Nanobody variants against an HTH LytTR-type domain-containing protein

The target, an HTH LytTR-type domain-containing protein from Lactobacillales: MKINYLWDTNYAKNEIRVQLHPSNQNLKINITSKQQLEVIDPKNQRHLNLDHQQILLIEAMDNLSKIYTIDNRIYYVRGRLKDLEYLAGEKIFRINNSLILNLNEVQSFKSGKYARLEVQTNDDQIFVVSRHYAKQIREIL

The starting nanobody, numbered sequentially along its chain: QLQLVESGGGLVQAGGSMRLSCAASRNVNYWIVGWHRQAPGKQRELVAKIFFDETNYADSVKGRFTISRDNTKNTVYLQMNSLKVEDTAVYYCAAFGLRGLQEYWGQGTQVTVSS

Computed backbone of the complex, before any changes:
């Protein structure tokens, strides 16, 4: 099978166009978007690419974000949590001003005080979802 | 509920070594896990803690004690070297939630250092 790539800035950054011969109209095509984040290892200051699926928790720092992974590693990325909100498409969702949480790790939830939401992770830890995010997260859960 | 069970305590001579184990009933990846100790007539004090790959030690044990973890066994260890009589205490494993909303404690294991 021959694949030709055409790069054209007239497309939106989230747009892909696939042109096929009609005989291939039933061809199953899998298209994979970027699933990695460039991070800094604080132990050696090296840059590496972290799979999004490895992210467990992201904590706000001043101009950095601290990333906790499922394999017990800590990384940093430049930027604030707002710059990472695109991860919500993978259920890695902002829950308050300080935290982004991988919602795939949530086993249960209940209503909290003041229109907040309490989520319990698979390791029984409880996090508080602020009022601002609670409605949307309740719909995802 | 998260349960913590300590083991490995006992009697040891000064200058000796001992390894304590804390077995957790569940994964503790998001928990701050540590060792605290309480000598007779004294307040409980932090000895060492681990959160992901970050470790912290009390000044009195730096260089002699090492905290580590084995995530495949949900177990946190305290390696104690160059033990002193003043290290004699009941040692407790504790796990704290990230925001301090939850805490769990083990039952404790006695460590006795004889001269």
């Amino acid at each position: 099978m021959k694949i030709n790539y055409l790069w054209d800035t007239n497309y939106a950054k989230n747009e892909i166009r696939v042109q096929l011969h009609p005989s291939n109209q039933n061809l199953k095509i899998n298209i994979t978007s970027k699933q990695q984040l460039e991070v800094i290892d604080p132990k050696n200051q090296r840059h590496l690419n972290l799979d999004h699926q490895q992210i467990l928790l992201i904590e706000a720092m001043d101009n950095l974000s601290k990333i906790y992974t499922i394999d017990n590693r800590i990384y940093y990325v430049r930027g604030r949590l707002k710059d990472l909100e695109y991860l919500a498409g993978e259920k890695i969702f902002r829950i308050n001003n300080s935290l982004i949480l991988n919602l795939n790790e949530v086993q249960s939830f209940k209503s909290g005080k003041y229109a907040r939401l309490e989520v319990q992770t698979n390791d029984d830890q409880i996090f508080v979802v602020s009022r601002h995010y609670a409605k949307q997260i309740r719909e995802i859960l | 509920q998260l349960q913590l069970v300590e083991s490995g305590g006992g009697l040891v001579q000064a200058g000796g070594s001992m390894r304590l184990s804390c077995a957790a009933s569940r994964n503790v990846n998001y928990w701050i896990v540590g060792w605290h100790r309480q000598a007779p007539g004294k307040q409980r004090e932090l000895v060492a803690k681990i959160f992901f790959d970050e470790t912290n030690y009390a000044d009195s044990v730096k260089g002699r004690f090492t905290i580590s973890r084995d995530n495949t066994k949900n177990t946190v260890y305290l390696q104690m070297n160059s033990l002193k009589v003043e290290d004699t205490a009941v040692y407790y494993c504790a796990a704290f939630g990230l925001r301090g909303l939850q805490e769990y404690w083990g039952q404790g294991t006695q460590v006795t250092v004889s001269s």

All structures and binding outcomes here come from computation, and none has been measured.

1. What does E54Y/L98D do to the starting design? Prediction: The modelled interface deteriorates. The mutations remove a negative charge from CDR2 and put one in place of a hydrophobic side chain in CDR3. Neither design can be placed reliably on the target, so contacts cannot explain the result.

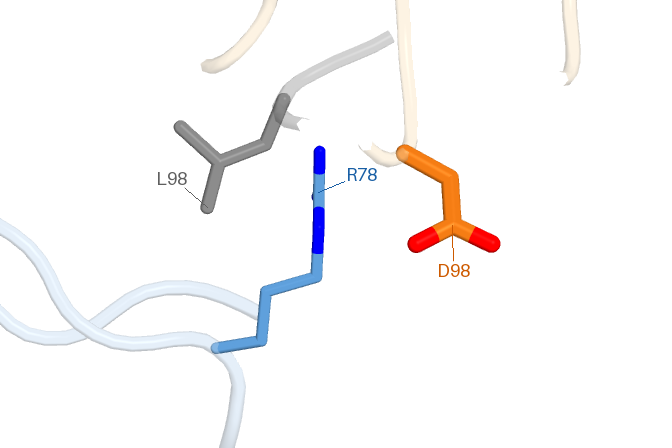
Binder mutation L98D near target R78, with the old binder laid onto the new pose, the old side chain gray, the new one orange and the target blue. Dashes in these pictures mark polar contacts in a single prediction; the discussion ignores those that don't recur across predictions.

2. How does W31N/Q102M compare with the starting design? Prediction: It is disfavored by the calculation. CDR1 gives up a large aromatic ring and CDR3 a polar amide. The binding geometry is again uncertain before and after, and the effects of the two mutations cannot be separated.

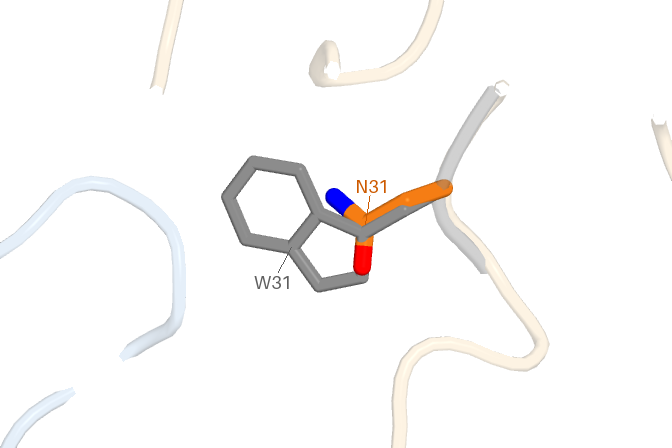
Binder mutation W31N, with the old binder overlaid on the new pose and no target residue near enough to draw.

3. What follows from L98I in CDR3 of the starting design? Prediction: The modelled interface improves greatly. The nanobody now takes a well-defined position, in which I98 rests against target L57, Q125 and F127 and its backbone hydrogen-bonds to Q125. Isoleucine branches closer to the backbone than leucine and favors an extended chain, which may suit these strand residues of the target. L98I is carried forward.

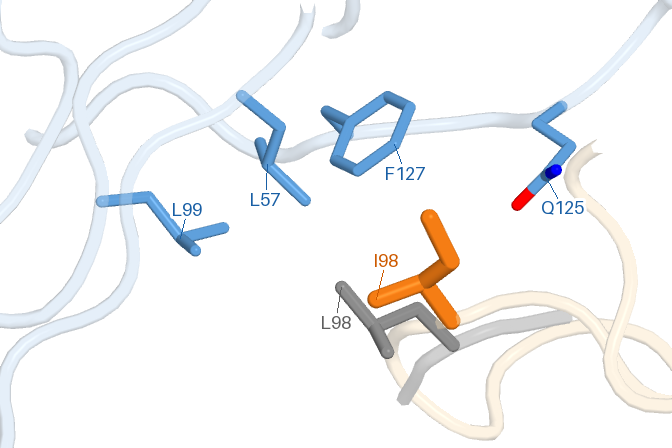
Binder mutation L98I among target L57, L99, Q125 and F127.

4. What happens when N29K/T55I is added? Prediction: The variant is predicted to bind better. In CDR1, K29 keeps the backbone hydrogen bond that N29 makes to target N72, while position 55 in CDR2 has no persistent target contact in either form. Binder Y30 gains packing against target D123, so the benefit may be indirect, and neither mutation can be credited alone. Both join L98I in the best design so far.

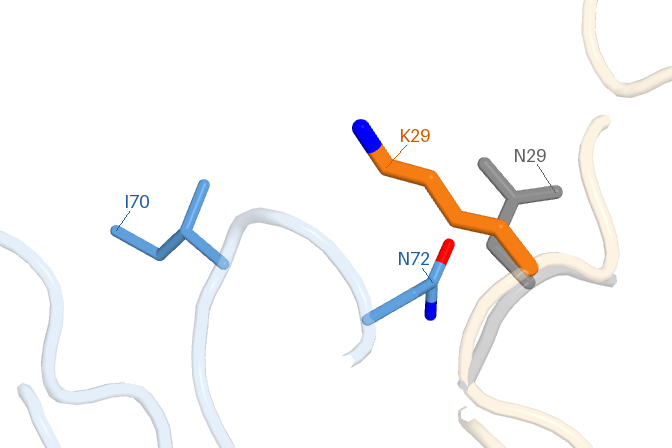
Binder mutation N29K beside target I70 and N72.

5. How does the best design so far respond to R26Y/W31Y in CDR1? Prediction: The pair is expected to diminish binding sharply. Beforehand, binder R26 forms a salt bridge with target D124, and binder W31 hydrogen-bonds to the side chain and backbone of target D123 while lying against Q125. Afterwards, no reliable pose is found. Losing the positive charge or the indole beside this acidic patch could be responsible, as could both.

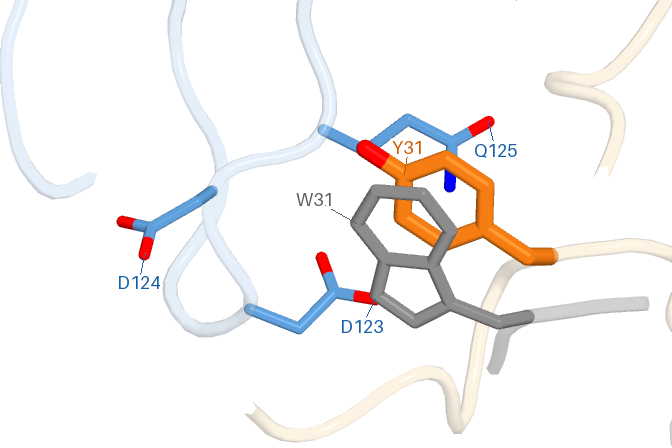
Binder mutation W31Y with target D123, D124 and Q125.

6. What is the effect of Q102L in CDR3? Prediction: The calculation strongly disfavors it. Binder Q102 hydrogen-bonds to the backbone of target D124 and I126 and sits against Q125 and I126. Leucine preserves that packing, but its side chain cannot form hydrogen bonds, which suggests that the amide is what counts along this target strand.

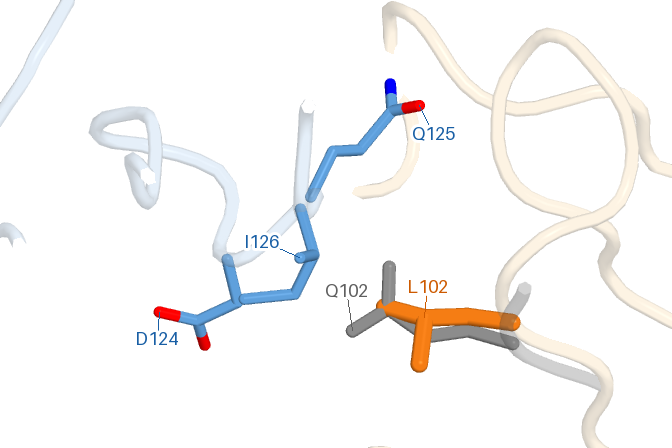
Binder mutation Q102L alongside target D124, Q125 and I126.

7. How does Y30F, which removes a hydroxyl from CDR1, fare? Prediction: This variant is predicted to bind worse. Like tyrosine, F30 touches target L56 and D123 and makes a backbone hydrogen bond to Q125. It loses both the packing against target I70 and the hydrogen bond to that residue's backbone, so the hydroxyl probably ties the ring to this target loop.

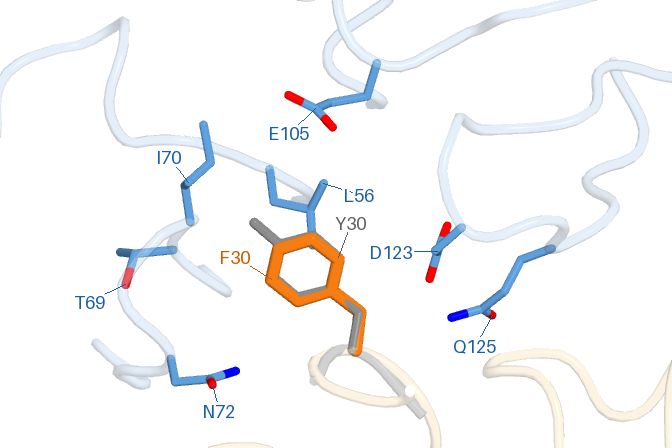
Binder mutation Y30F amid target residues including L56, I70, D123 and Q125.

8. What comes of F52R in CDR2? Prediction: The modelled interface deteriorates severely. Binder F52 nestles against target L56, Y68, N72 and I74, a largely hydrophobic surface. With arginine, the nanobody has no dependable placement. A flexible, charged side chain is plausibly a poor substitute for a flat, nonpolar ring on this patch.

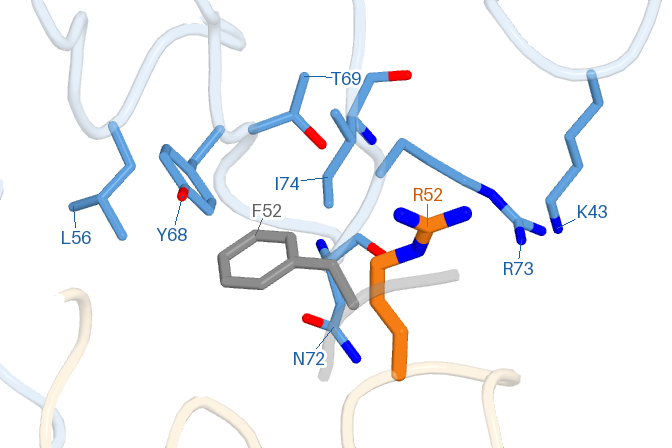
Binder mutation F52R with target residues including L56, Y68, N72 and I74.

9. Where does R26K/D53W stand against the best design so far? Prediction: It is predicted to bind far worse. Binder K26 retains the salt bridge to target D124. In CDR2, D53 has a salt bridge to target K43, packing against R73 and hydrogen bonds to the backbone of N72 and I74, whereas W53 only leans on target P42, K43 and I74. The contacts point toward the bulky tryptophan as the cause, but the paired mutations leave that unproven.

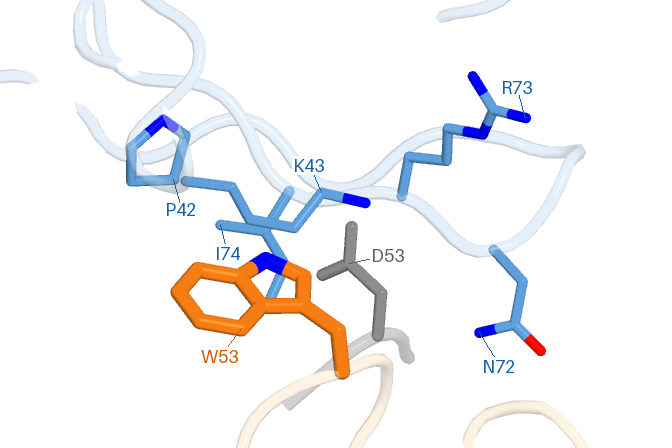
Binder mutation D53W near target P42, K43, N72, R73 and I74.

10. What does R99S in CDR3 do? Prediction: It is predicted to boost binding. Binder R99 forms a salt bridge with target E59 and touches target L99 and F127. Serine keeps only the F127 contact and adds a hydrogen bond to the backbone of target I126, while binder Y30 loses its packing against target D123. A short side chain bonded to the target strand may be worth more here than a flexible charge pair. R99S is carried forward with N29K/T55I/L98I.

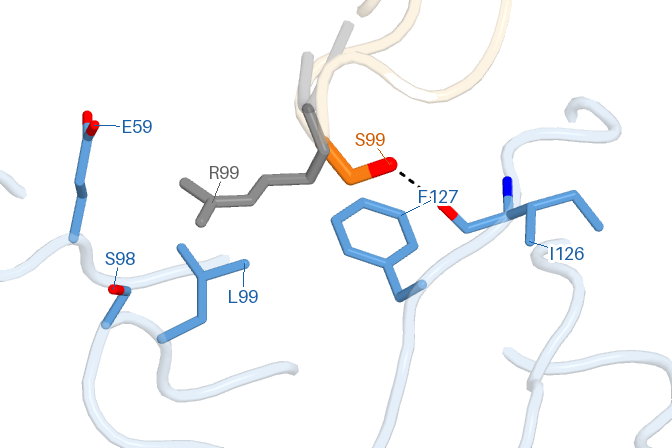
Binder mutation R99S with target E59, S98, L99, I126 and F127.

11. How does K29L in CDR1 affect this updated design? Prediction: The calculation disfavors it. L29 lies against target N72 but lacks the backbone hydrogen bond that K29 makes there. Binder Y30 also trades its contacts with target I70 for ones with Y68, T69 and N72, and binder W31 loses its bond to the backbone of target D123. The cost may lie in this rearrangement of CDR1.

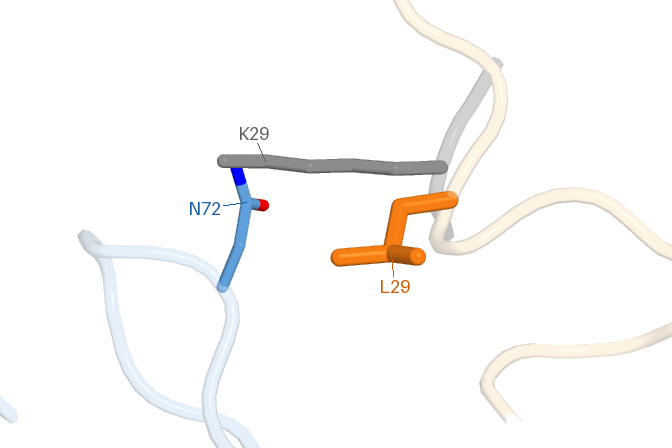
Binder mutation K29L beside target N72, with the old binder superimposed on the new pose.

12. What results from placing an aromatic ring in CDR3 with Q102Y? Prediction: The modelled interface deteriorates markedly. Tyrosine touches only target I126, giving up the Q125 contact and both of glutamine's hydrogen bonds to the target backbone. Binder R26 also loses contacts with target N122 and D123. New contacts from binder K29 and Y30 apparently do not compensate.

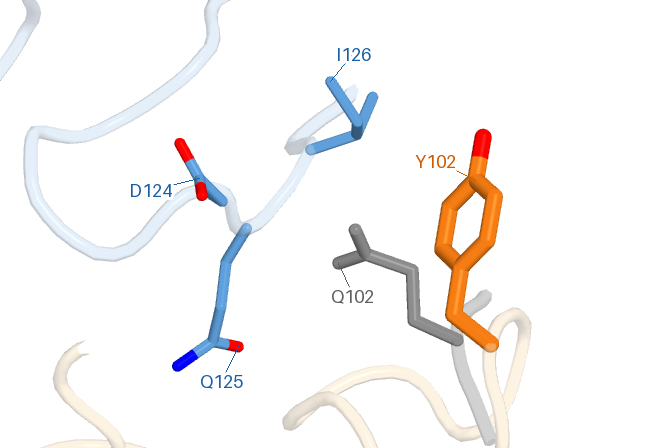
Binder mutation Q102Y next to target D124, Q125 and I126.

13. How does Y30N, a smaller polar residue in CDR1, perform? Prediction: It is expected to diminish binding. N30 keeps the contacts with target L56 and Q125 and adds hydrogen bonds to N72 and D123, but no longer reaches I70. Binder R26 also loses its hold on target N122 and D123. Both Y30F and Y30N forfeit the I70 contacts, suggesting that tyrosine's length and hydroxyl are needed together.

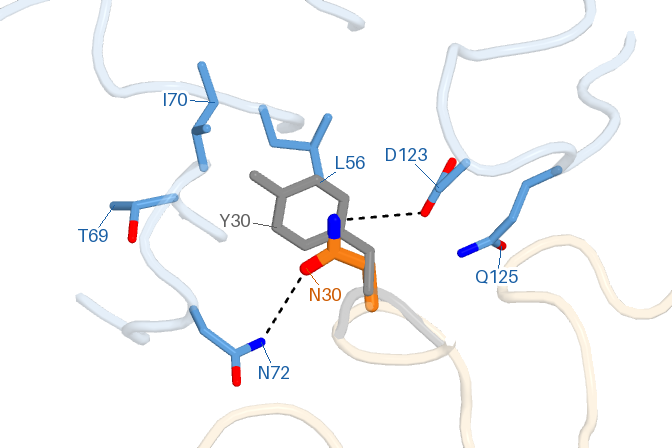
Binder mutation Y30N among target L56, T69, I70, N72, D123 and Q125.

14. What happens with D53Q in CDR2? Prediction: Modelled binding is essentially unchanged, and the mutation is not carried forward. In the best design so far, D53 touches target K43 and R73 and shares a backbone hydrogen bond with N72. Q53 keeps the R73 contact and bonds instead to the backbone of target I74. The exchange seems roughly even, implying that a negative charge is not essential here.

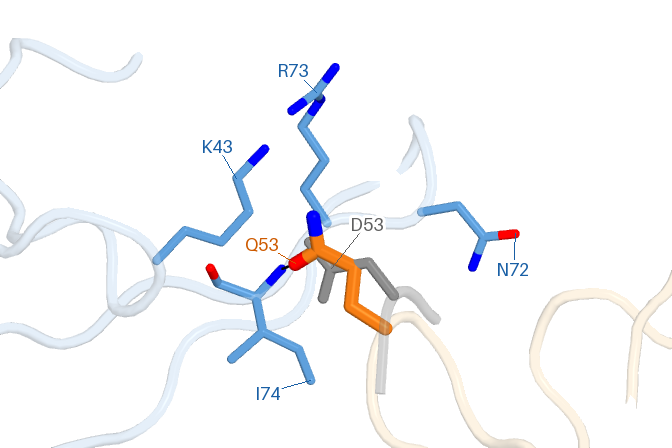
Binder mutation D53Q near target K43, N72, R73 and I74.

15. What does a positive charge in CDR1, through W31K, bring? Prediction: The variant is predicted to bind much worse. K31 still touches target Q125 and bonds to the backbone of D123, adding a bond to that of D124, but it loses tryptophan's hydrogen bond to the D123 side chain. Binder R26 loses contacts with target N122 and D123, although binder K29 and Y30 gain others. The rigid indole probably offers a fit that charge cannot replace, even beside acidic residues.

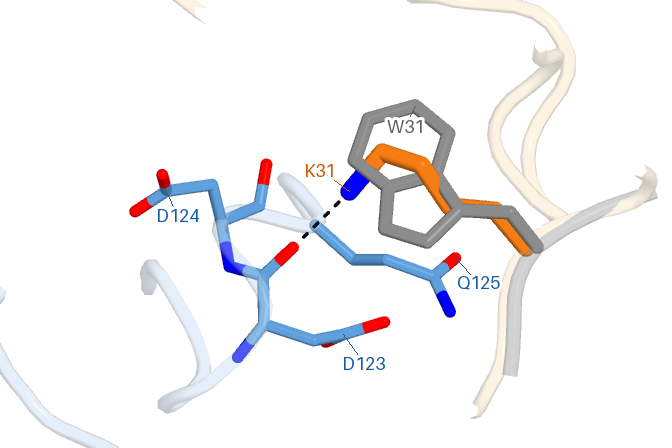
Binder mutation W31K beside target D123, D124 and Q125.

16. How does Q102H, which puts a polar ring in CDR3, compare? Prediction: It is heavily disfavored by the calculation. Histidine preserves the packing against target Q125 and I126 and the bond to the I126 backbone, but not the bond to the D124 backbone. Binder R26 also loses its bond to the backbone of target D123. Leucine, tyrosine and histidine all miss the D124 bond, so glutamine's ability to bridge both backbone sites is the likely requirement.

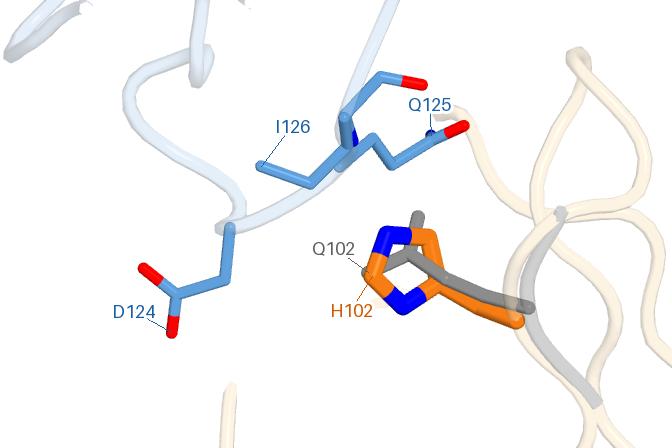
Binder mutation Q102H with target D124, Q125 and I126.

The best design overall carries N29K/T55I/L98I/R99S and is predicted to bind far better than the start: QLQLVESGGGLVQAGGSMRLSCAASRNVKYWIVGWHRQAPGKQRELVAKIFFDEINYADSVKGRFTISRDNTKNTVYLQMNSLKVEDTAVYYCAAFGISGLQEYWGQGTQVTVSS

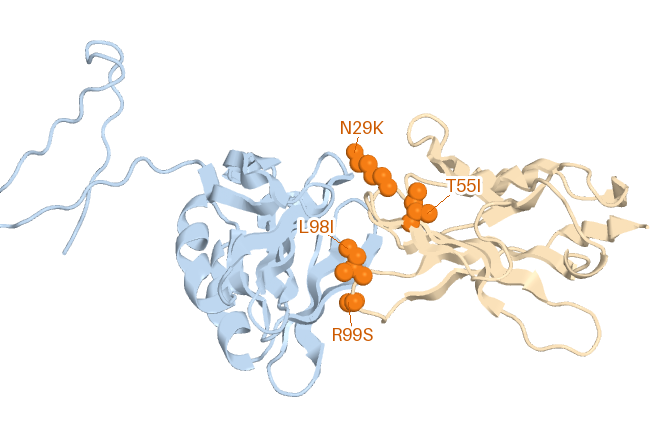
The whole final complex, with the target pale blue, the binder pale orange and the side chains that differ from the start as orange spheres.

The predictions favor a binder that follows the target's N122 to F127 stretch with hydrogen bonds to its backbone. In CDR3, that means a branched, hydrophobic I98 against target L57 and F127, a small, polar S99, and Q102 bridging target D124 and I126. In CDR1, they favor W31 at target D123 and Y30 reaching target I70, with K29 holding its backbone bond to target N72. Binder R26 pairs with target D124, although it is never varied alone.

In CDR2, the predictions favor an aromatic F52 on the target's L56, Y68 and I74 patch, and accept either aspartate or glutamine at binder position 53. The choices they disfavor are a positive charge in place of the rings at binder positions 31 and 52, leucine at 29, and substitutions at 30 or 102 that keep some packing but surrender a hydrogen bond to the target backbone.